# Designing a minibinder for a bacterial DUF721 domain-containing protein

The target is a bacterial DUF721 domain-containing protein: MKLNQQLNLKEVLLAALKSKLNSSDYCALLLYEKWESICGKEISEKTKPKSLYKNVLTVSVENPVLIFELGFIKNEFITKINEFFSSEINGLHLDKTIKIKNIRFVNK

The starting minibinder is: SRLLRAYDNLARVVVEHPGDPALIDRALNDQVDALAARFPIDKADTKAALQREIDRSVEEQRNQ

Predicted complex (target, then binder):
Amino acid sequence: MKLNQQLNLKEVLLAALKSKLNSSDYCALLLYEKWESICGKEISEKTKPKSLYKNVLTVSVENPVLIFELGFIKNEFITKINEFFSSEINGLHLDKTIKIKNIRFVNK
Amino acid sequence: SRLLRAYDNLARVVVEHPGDPALIDRALNDQVDALAARFPIDKADTKAALQREIDRSVEEQRNQ
Repeated sequence: MKLNQQLNLKEVLLAALKSKLNSSDYCALLLYEKWESICGKEISEKTKPKSLYKNVLTVSVENPVLIFELGFIKNEFITKINEFFSSEINGLHLDKTIKIKNIRFVNK
Repeated sequence: SRLLRAYDNLARVVVEHPGDPALIDRALNDQVDALAARFPIDKADTKAALQREIDRSVEEQRNQ
């Protein structure tokens, strides 16, 4: 019961921020909150979204070998993130669709 | 991250300690500060918006 109340409150609090952030920043916030659901548990445990600026997502990555490996699937990753944004934007009735153009992987 | 931890903590504190306004206020300030560190927000206006939803949640819990 309390976990359900906590999850419901989190969603209400997140929704309350919609009018306090521009569309791009709100989408970035949703990306940060939903990162595991977008990229899966394995990747989310070893990465963090750091910033979204001018349609470039910066992602910190735990080690250089993983940076190299993610580079090979970058376009698939971009597609998955943009599918998330399209789905969330439609559900939220936002004025603008945001799409990332690229990902910059950095070592943490 | 700071933002993710502050966000989770605020929801947890409100649900687990609805009768502790000082604890809730500390968690709320942490959330607002974490947001302001990453996004250009009006801190007072944003805090007020979040506070309204927190107050609604506390009242709902009281009426259960």

Every structure and outcome described here is a computed prediction, with no experiment behind it.

## Contacts across the three helices and a loop

The starting design is our first reference. What happens with L35I+I41R, in the binder's second helix and the following loop?

Prediction: The candidate ranks far worse. Binder Ile35 still touches target Leu17, and Arg41 gains packing against target Lys20 and Leu21 and a hydrogen bond to that lysine's backbone. However, binder Phe39 and Asp45 stop packing against target Ala28 and Lys20, respectively. The new contacts may come at their neighbours' expense, but neither substitution can be blamed alone.

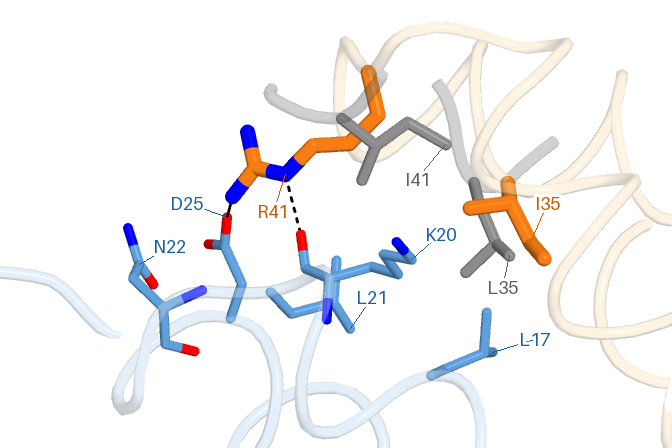
L35I+I41R near target Leu17, Lys20 and Leu21, with old side chains gray, new ones orange and target residues blue. These views use one predicted model apiece and draw its polar contacts as dashes; some don't hold up in repeat predictions, and the text doesn't count them.

Does reversing a charge in the first helix, with R12E, matter?

Prediction: The substitution is predicted to be neutral and is not kept. Arginine and glutamate both rest against target Gln6, an uncharged partner that probably cares little about the sign of the charge.

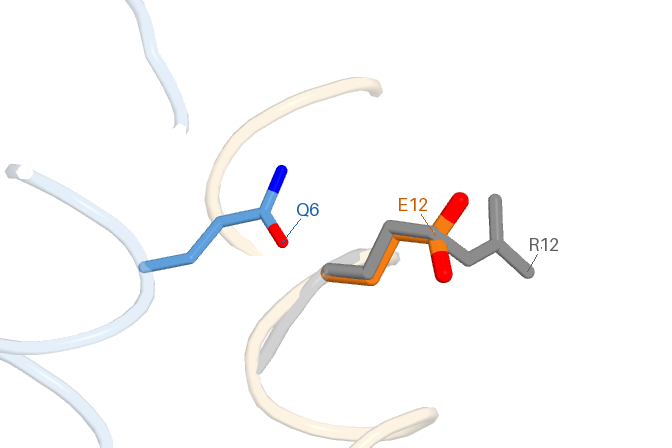
R12E beside target Gln6.

What about A11N+E53V, which makes the first helix more polar and the third less so?

Prediction: This pair is inferior by the score. Binder Asn11 adds target Gln6 to alanine's partners, Leu9 and Lys10, while Val53 reaches target Leu13 as well as Val12. Despite further gains at target Tyr32, binder Leu10 loses target Leu13 and binder Arg12 loses target Gln6. The larger residue at position 11 may displace its neighbours, though its effect is not isolated.

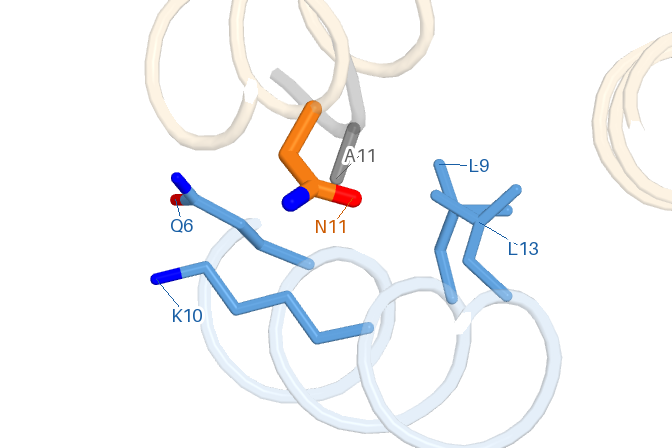
A11N among target Gln6, Leu9, Lys10 and Leu13.

How do two new aromatic rings fare, with D8F+L35F in the first and second helices?

Prediction: By the model, the candidate is far less likely to bind. Binder Phe8 lies against target Lys10 but cannot form aspartate's salt bridge to it. Binder Phe35 keeps target Leu17 and adds Leu21. The lost charge pair is a plausible cost, as is the extra bulk at position 35.

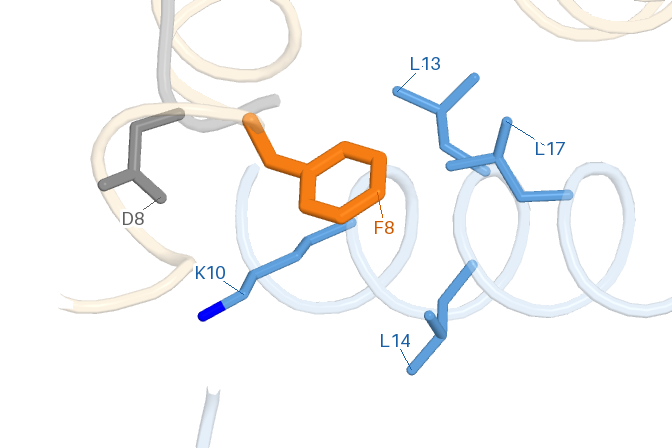
D8F with target Lys10, Leu13, Leu14 and Leu17.

What does a more flexible side chain do in the first helix, with L10M?

Prediction: The ranking is about the same, and leucine stays. Either residue meets target Leu13, suggesting that this hydrophobic contact accepts different shapes of similar size.

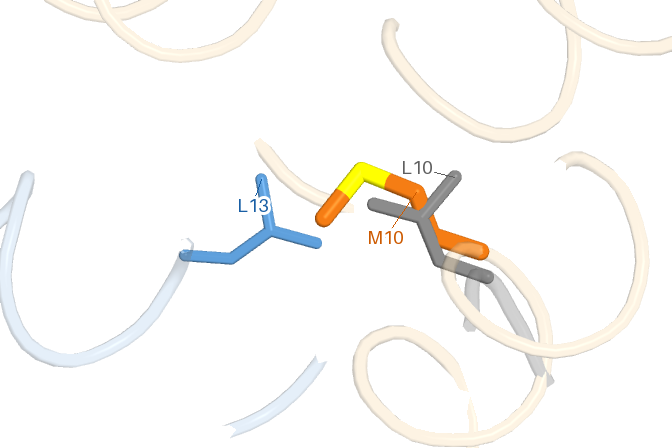
L10M beside target Leu13.

Where would you place F39H+E53Y, in the loop after the second helix and in the third helix?

Prediction: It ranks worse. Binder Phe39 covers target Leu21, Asp25, Ala28 and Leu29; histidine gives up the last two and hydrogen-bonds to target Asp25 and the Asn22 backbone. Binder Tyr53 adds target Ala16 to the Val12 contact, and several first-helix contacts rearrange. Polar bonds may be poor compensation for covering a largely hydrophobic patch, although Tyr53 could also contribute.

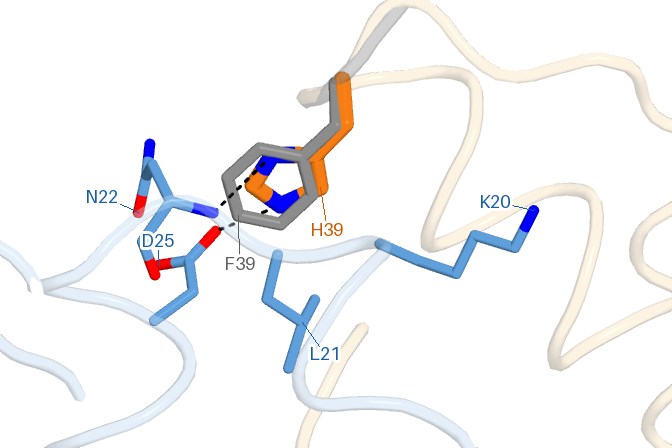
F39H near target Leu21, Asn22 and Asp25, with the earlier binder overlaid on the candidate's pose.

Does a larger hydrophobic residue in the third helix, A49L, make a difference?

Prediction: The candidate is about level with the reference and is not adopted. Leucine settles against target Ala16 and Lys20, which alanine only grazes, but binder Asp45 loses its packing on that lysine. The gain and loss may cancel.

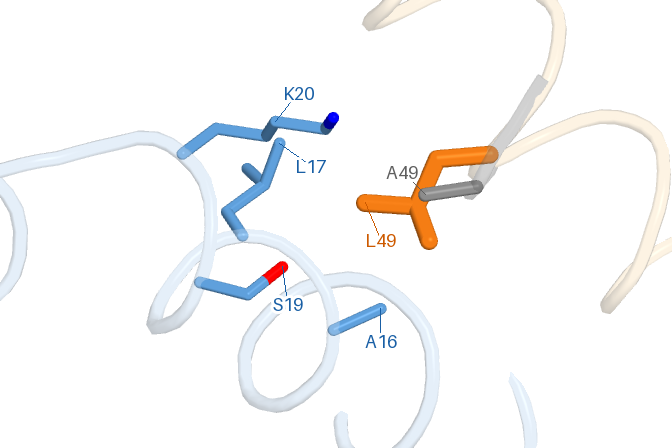
A49L with target Ala16, Leu17, Ser19 and Lys20.

Suppose one side chain shrinks in the first helix while another grows in the loop: how does L10A+F39W fare?

Prediction: The pair is predicted to be strongly deleterious. The binder cannot be placed reliably, so there are no new contacts to interpret. Alanine may fall short of target Leu13, or tryptophan may fit poorly where phenylalanine meets target Leu21 and Leu29.

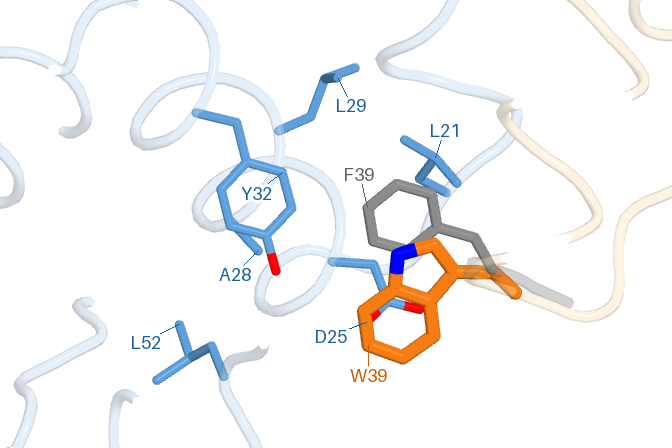
F39W overlaid on the reference pose, near target Leu21, Asp25, Ala28, Leu29 and Tyr32.

And V14I+E53Q, which adds a carbon in the first helix and removes a charge in the third?

Prediction: It ranks far worse, with no dependable arrangement of the complex. In the reference, binder Val14 touches target Leu9 and binder Glu53 touches target Val12. These contacts do not explain so large an effect.

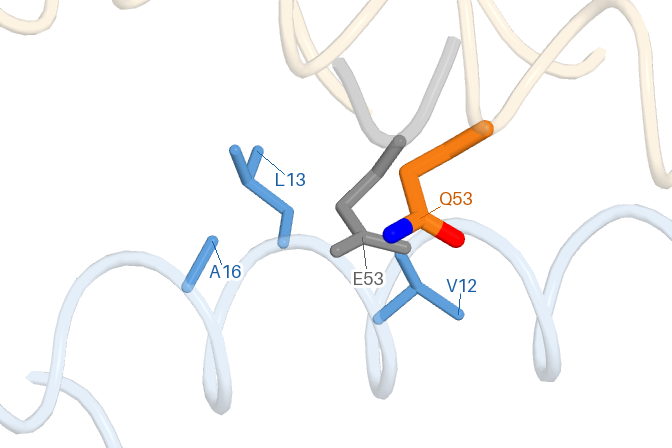
E53Q near target Val12, Leu13 and Ala16.

## Along the first and third helices

What follows from L4R, a positive charge near the start of the first helix?

Prediction: The candidate is more likely to bind, by the model, and becomes the reference. Binder Leu4 only brushes target Tyr32 and Glu33, whereas arginine forms a salt bridge with target Glu36. A close approach between binder Asp8 and target Glu33, both negative, also disappears. A long, basic side chain appears to suit this acidic edge.

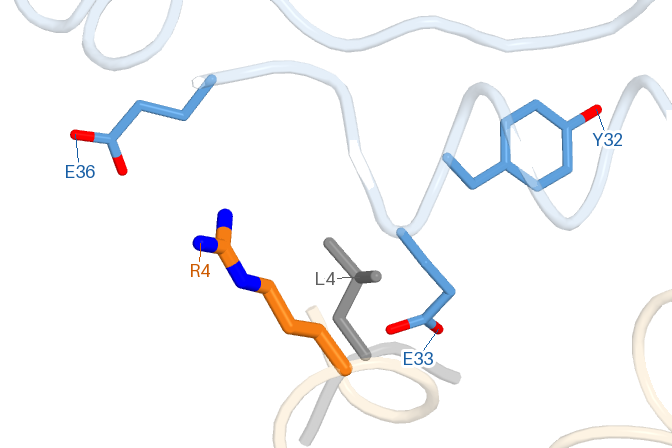
L4R with target Tyr32, Glu33 and Glu36.

With Arg4 carried forward, what comes of E16I+S57A, replacing polar residues in the first and third helices?

Prediction: The pair is predicted to be neutral, so the reference stands. Binder Glu16 hydrogen-bonds to target Gln6, while isoleucine hardly reaches that residue or target Lys2. Serine and alanine at binder position 57 both just skim target Leu9. The hydrogen bond seems dispensable here.

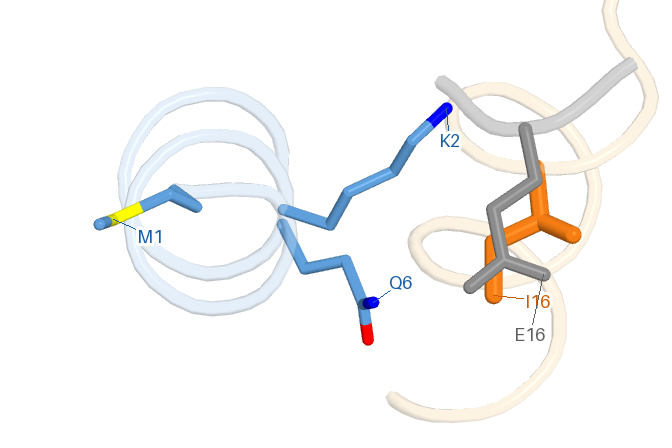
E16I near target Met1, Lys2 and Gln6.

How does the first helix respond to R4I+Y7G?

Prediction: This candidate is far inferior by the score, and its placement on the target is uncertain. Isoleucine cannot make the salt bridge to target Glu36. Glycine removes a tyrosine that lies across target Leu13, Leu14, Leu17 and Glu33 and hydrogen-bonds to the Leu13 backbone. Both losses may matter, as may glycine's tendency to loosen helices.

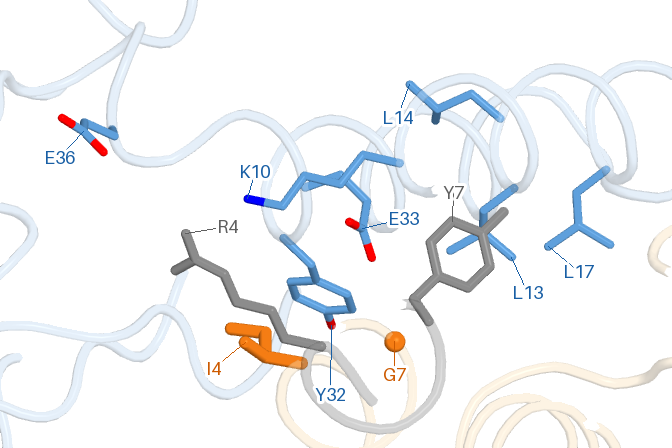
R4I+Y7G with target Leu13, Leu14, Leu17, Glu33 and Glu36.

What if binder position 7 takes a larger ring, Y7W?

Prediction: It ranks about the same and is not kept. Tryptophan retains tyrosine's packing partners and adds target Lys10, but lacks the bond to the target Leu13 backbone. Extra surface perhaps offsets the missing bond.

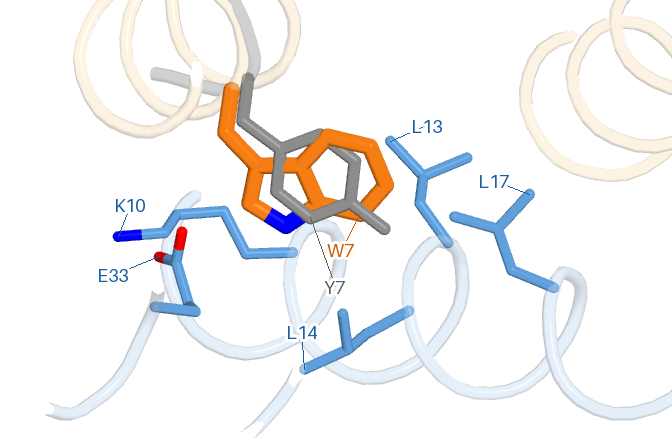
Y7W among target Lys10, Leu13, Leu14, Leu17 and Glu33.

Toward the end of the first helix, what do you expect from V14F+E16Q?

Prediction: Binding is far less likely, by the model, which finds no trustworthy pose. Phenylalanine may be too large where binder Val14 meets target Leu9. Glutamine could in principle keep the bond to target Gln6, so suspicion leans toward position 14, though neither substitution is tested alone.

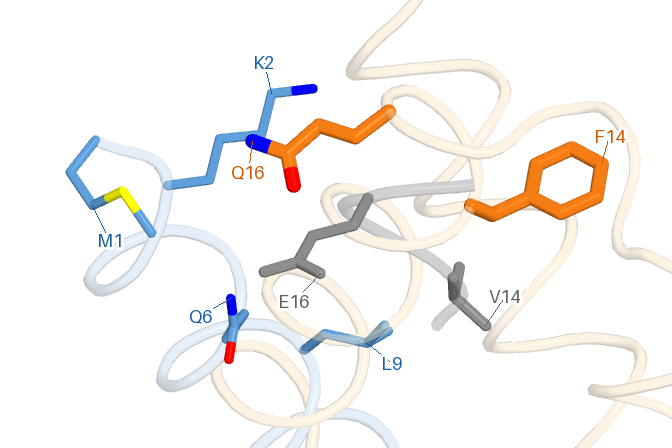
V14F+E16Q overlaid on the reference pose, near target Lys2, Gln6 and Leu9.

What is the effect of D8P, midway along the same helix?

Prediction: The substitution is predicted to be highly deleterious, leaving the binding geometry unresolved. Proline cannot replace aspartate's salt bridge to target Lys10, and it lacks the backbone amide hydrogen that a helix uses. The damage probably involves the fold as well as the contact.

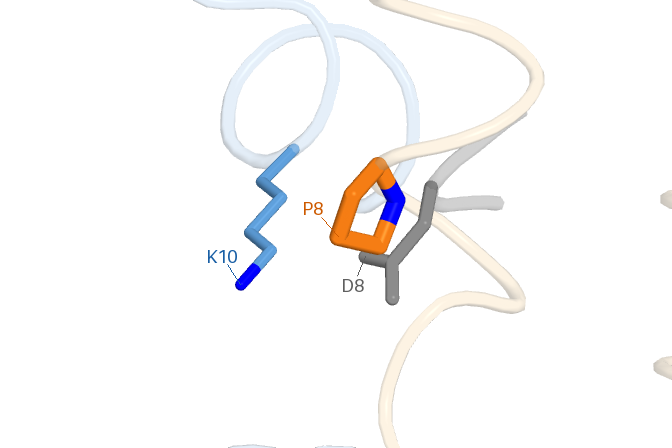
D8P beside target Lys10.

And the adjacent substitutions A49P+L50I in the third helix?

Prediction: They rank far worse, and no reliable complex emerges. Binder Ala49 scarcely touches target Lys20, while binder Leu50 sits against target Leu13 and Leu17. Since position 49 accepts leucine, proline may act by distorting the helix, but isoleucine's branching could also upset the packing next door.

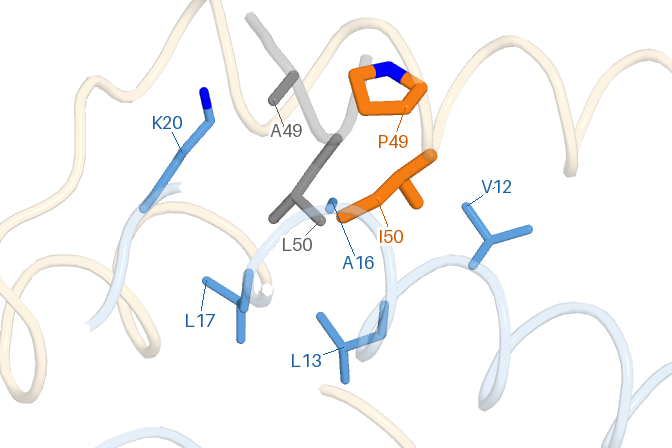
A49P+L50I with target Val12, Leu13, Ala16, Leu17 and Lys20.

## The middle and ends of the first helix

What happens when the first helix loses one tyrosine and gains another, in Y7T+E16Y?

Prediction: The candidate is superior by the score, and both substitutions join Arg4 in the reference. Binder Thr7 gives up target Leu13 and Leu17, but touches Lys10, Leu14 and Glu33 and hydrogen-bonds to that glutamate. Binder Tyr16 trades the bond to target Gln6 for packing against target Lys2. A hydroxyl suits a carboxylate and a ring can lie along a lysine's carbon chain, so either change could help.

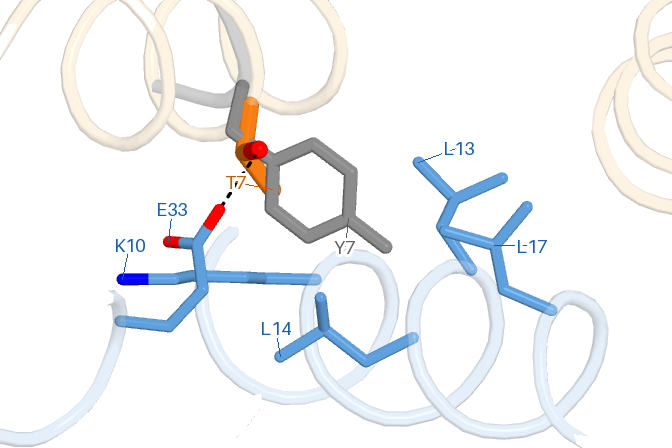
Y7T among target Lys10, Leu13, Leu14, Leu17 and Glu33.

How does L3M+Y16D, which alters both ends of this helix, compare?

Prediction: It ranks far worse, without a credible docked structure. In the reference, binder Leu3 rests on target Leu29 and binder Tyr16 on target Lys2. Methionine remains hydrophobic, whereas aspartate removes the ring, but this pair cannot separate their effects.

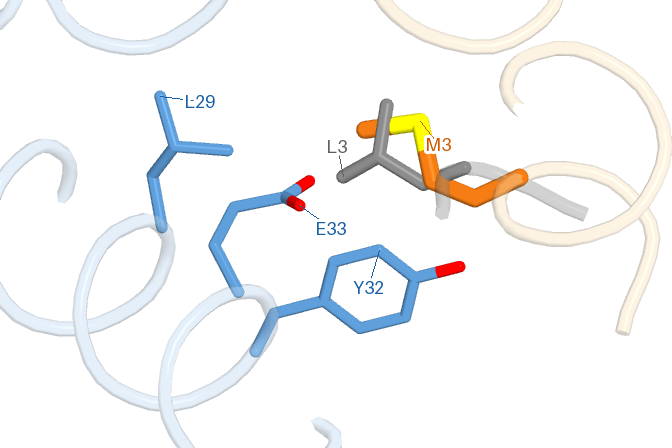
L3M near target Leu29, Tyr32 and Glu33.

What, then, does Y16D do alone?

Prediction: It is predicted to be strongly deleterious, so L3M is not needed for a large drop. Binder Asp16 finds no stable partner, despite the positive charge of target Lys2. The binder shifts, gaining hydrogen bonds to target Tyr32, while its Leu3 leaves target Leu29 and its Thr7 loses target Lys10 and the Glu33 bond. Glutamate and isoleucine are tolerated at position 16 alongside binder Tyr7, so the ring may matter more with Thr7, or short aspartate may destabilize the helix.

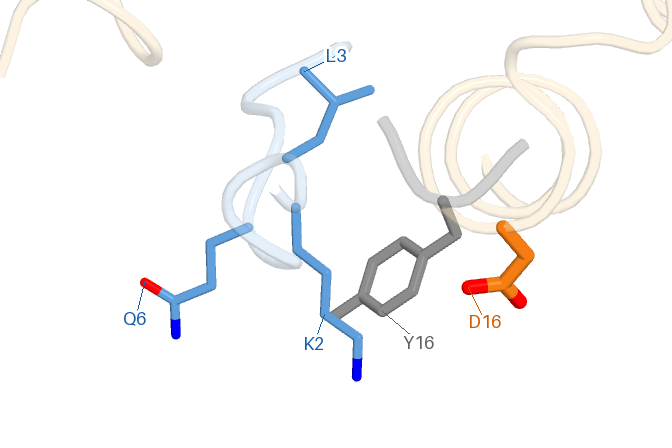
Y16D near target Lys2, Leu3 and Gln6.

## The whole interface

The best design carries L4R+Y7T+E16Y and ranks far better than the start, with a confidently predicted interface: SRLRRATDNLARVVVYHPGDPALIDRALNDQVDALAARFPIDKADTKAALQREIDRSVEEQRNQ

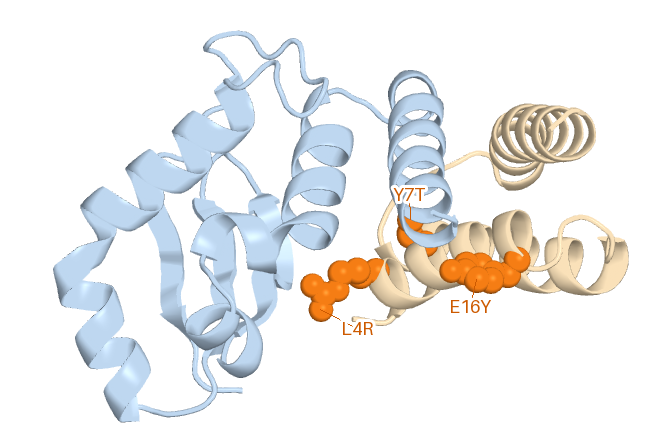
The final complex, with the target pale blue, the binder pale orange and side chains that differ from the start as orange spheres.

The predictions favor a hydrophobic centre with matched polar residues around it. Binder Leu10, Val14, Leu35 and Leu50 cover target Leu9, Leu13 and Leu17, while binder Leu3 and Phe39 meet the patch around target Leu29. Binder position 4 favors arginine near the target's acidic edge, although its salt bridge is not among the final model's contacts. Binder Asp8 pairs with target Lys10, and Thr7 and Tyr16 are favored together, offering a hydroxyl to target Glu33 and a ring to target Lys2.

There is latitude for methionine at binder position 10, glutamate at 12 and leucine at 49, without predicted gain. The predictions argue against proline within the helices and aspartate at position 16. Candidates with glycine at 7, or with changes to binder Val14, Leu35, Phe39 or Glu53, all rank worse, but each carries a second substitution, so these are reasons for caution rather than firm rules.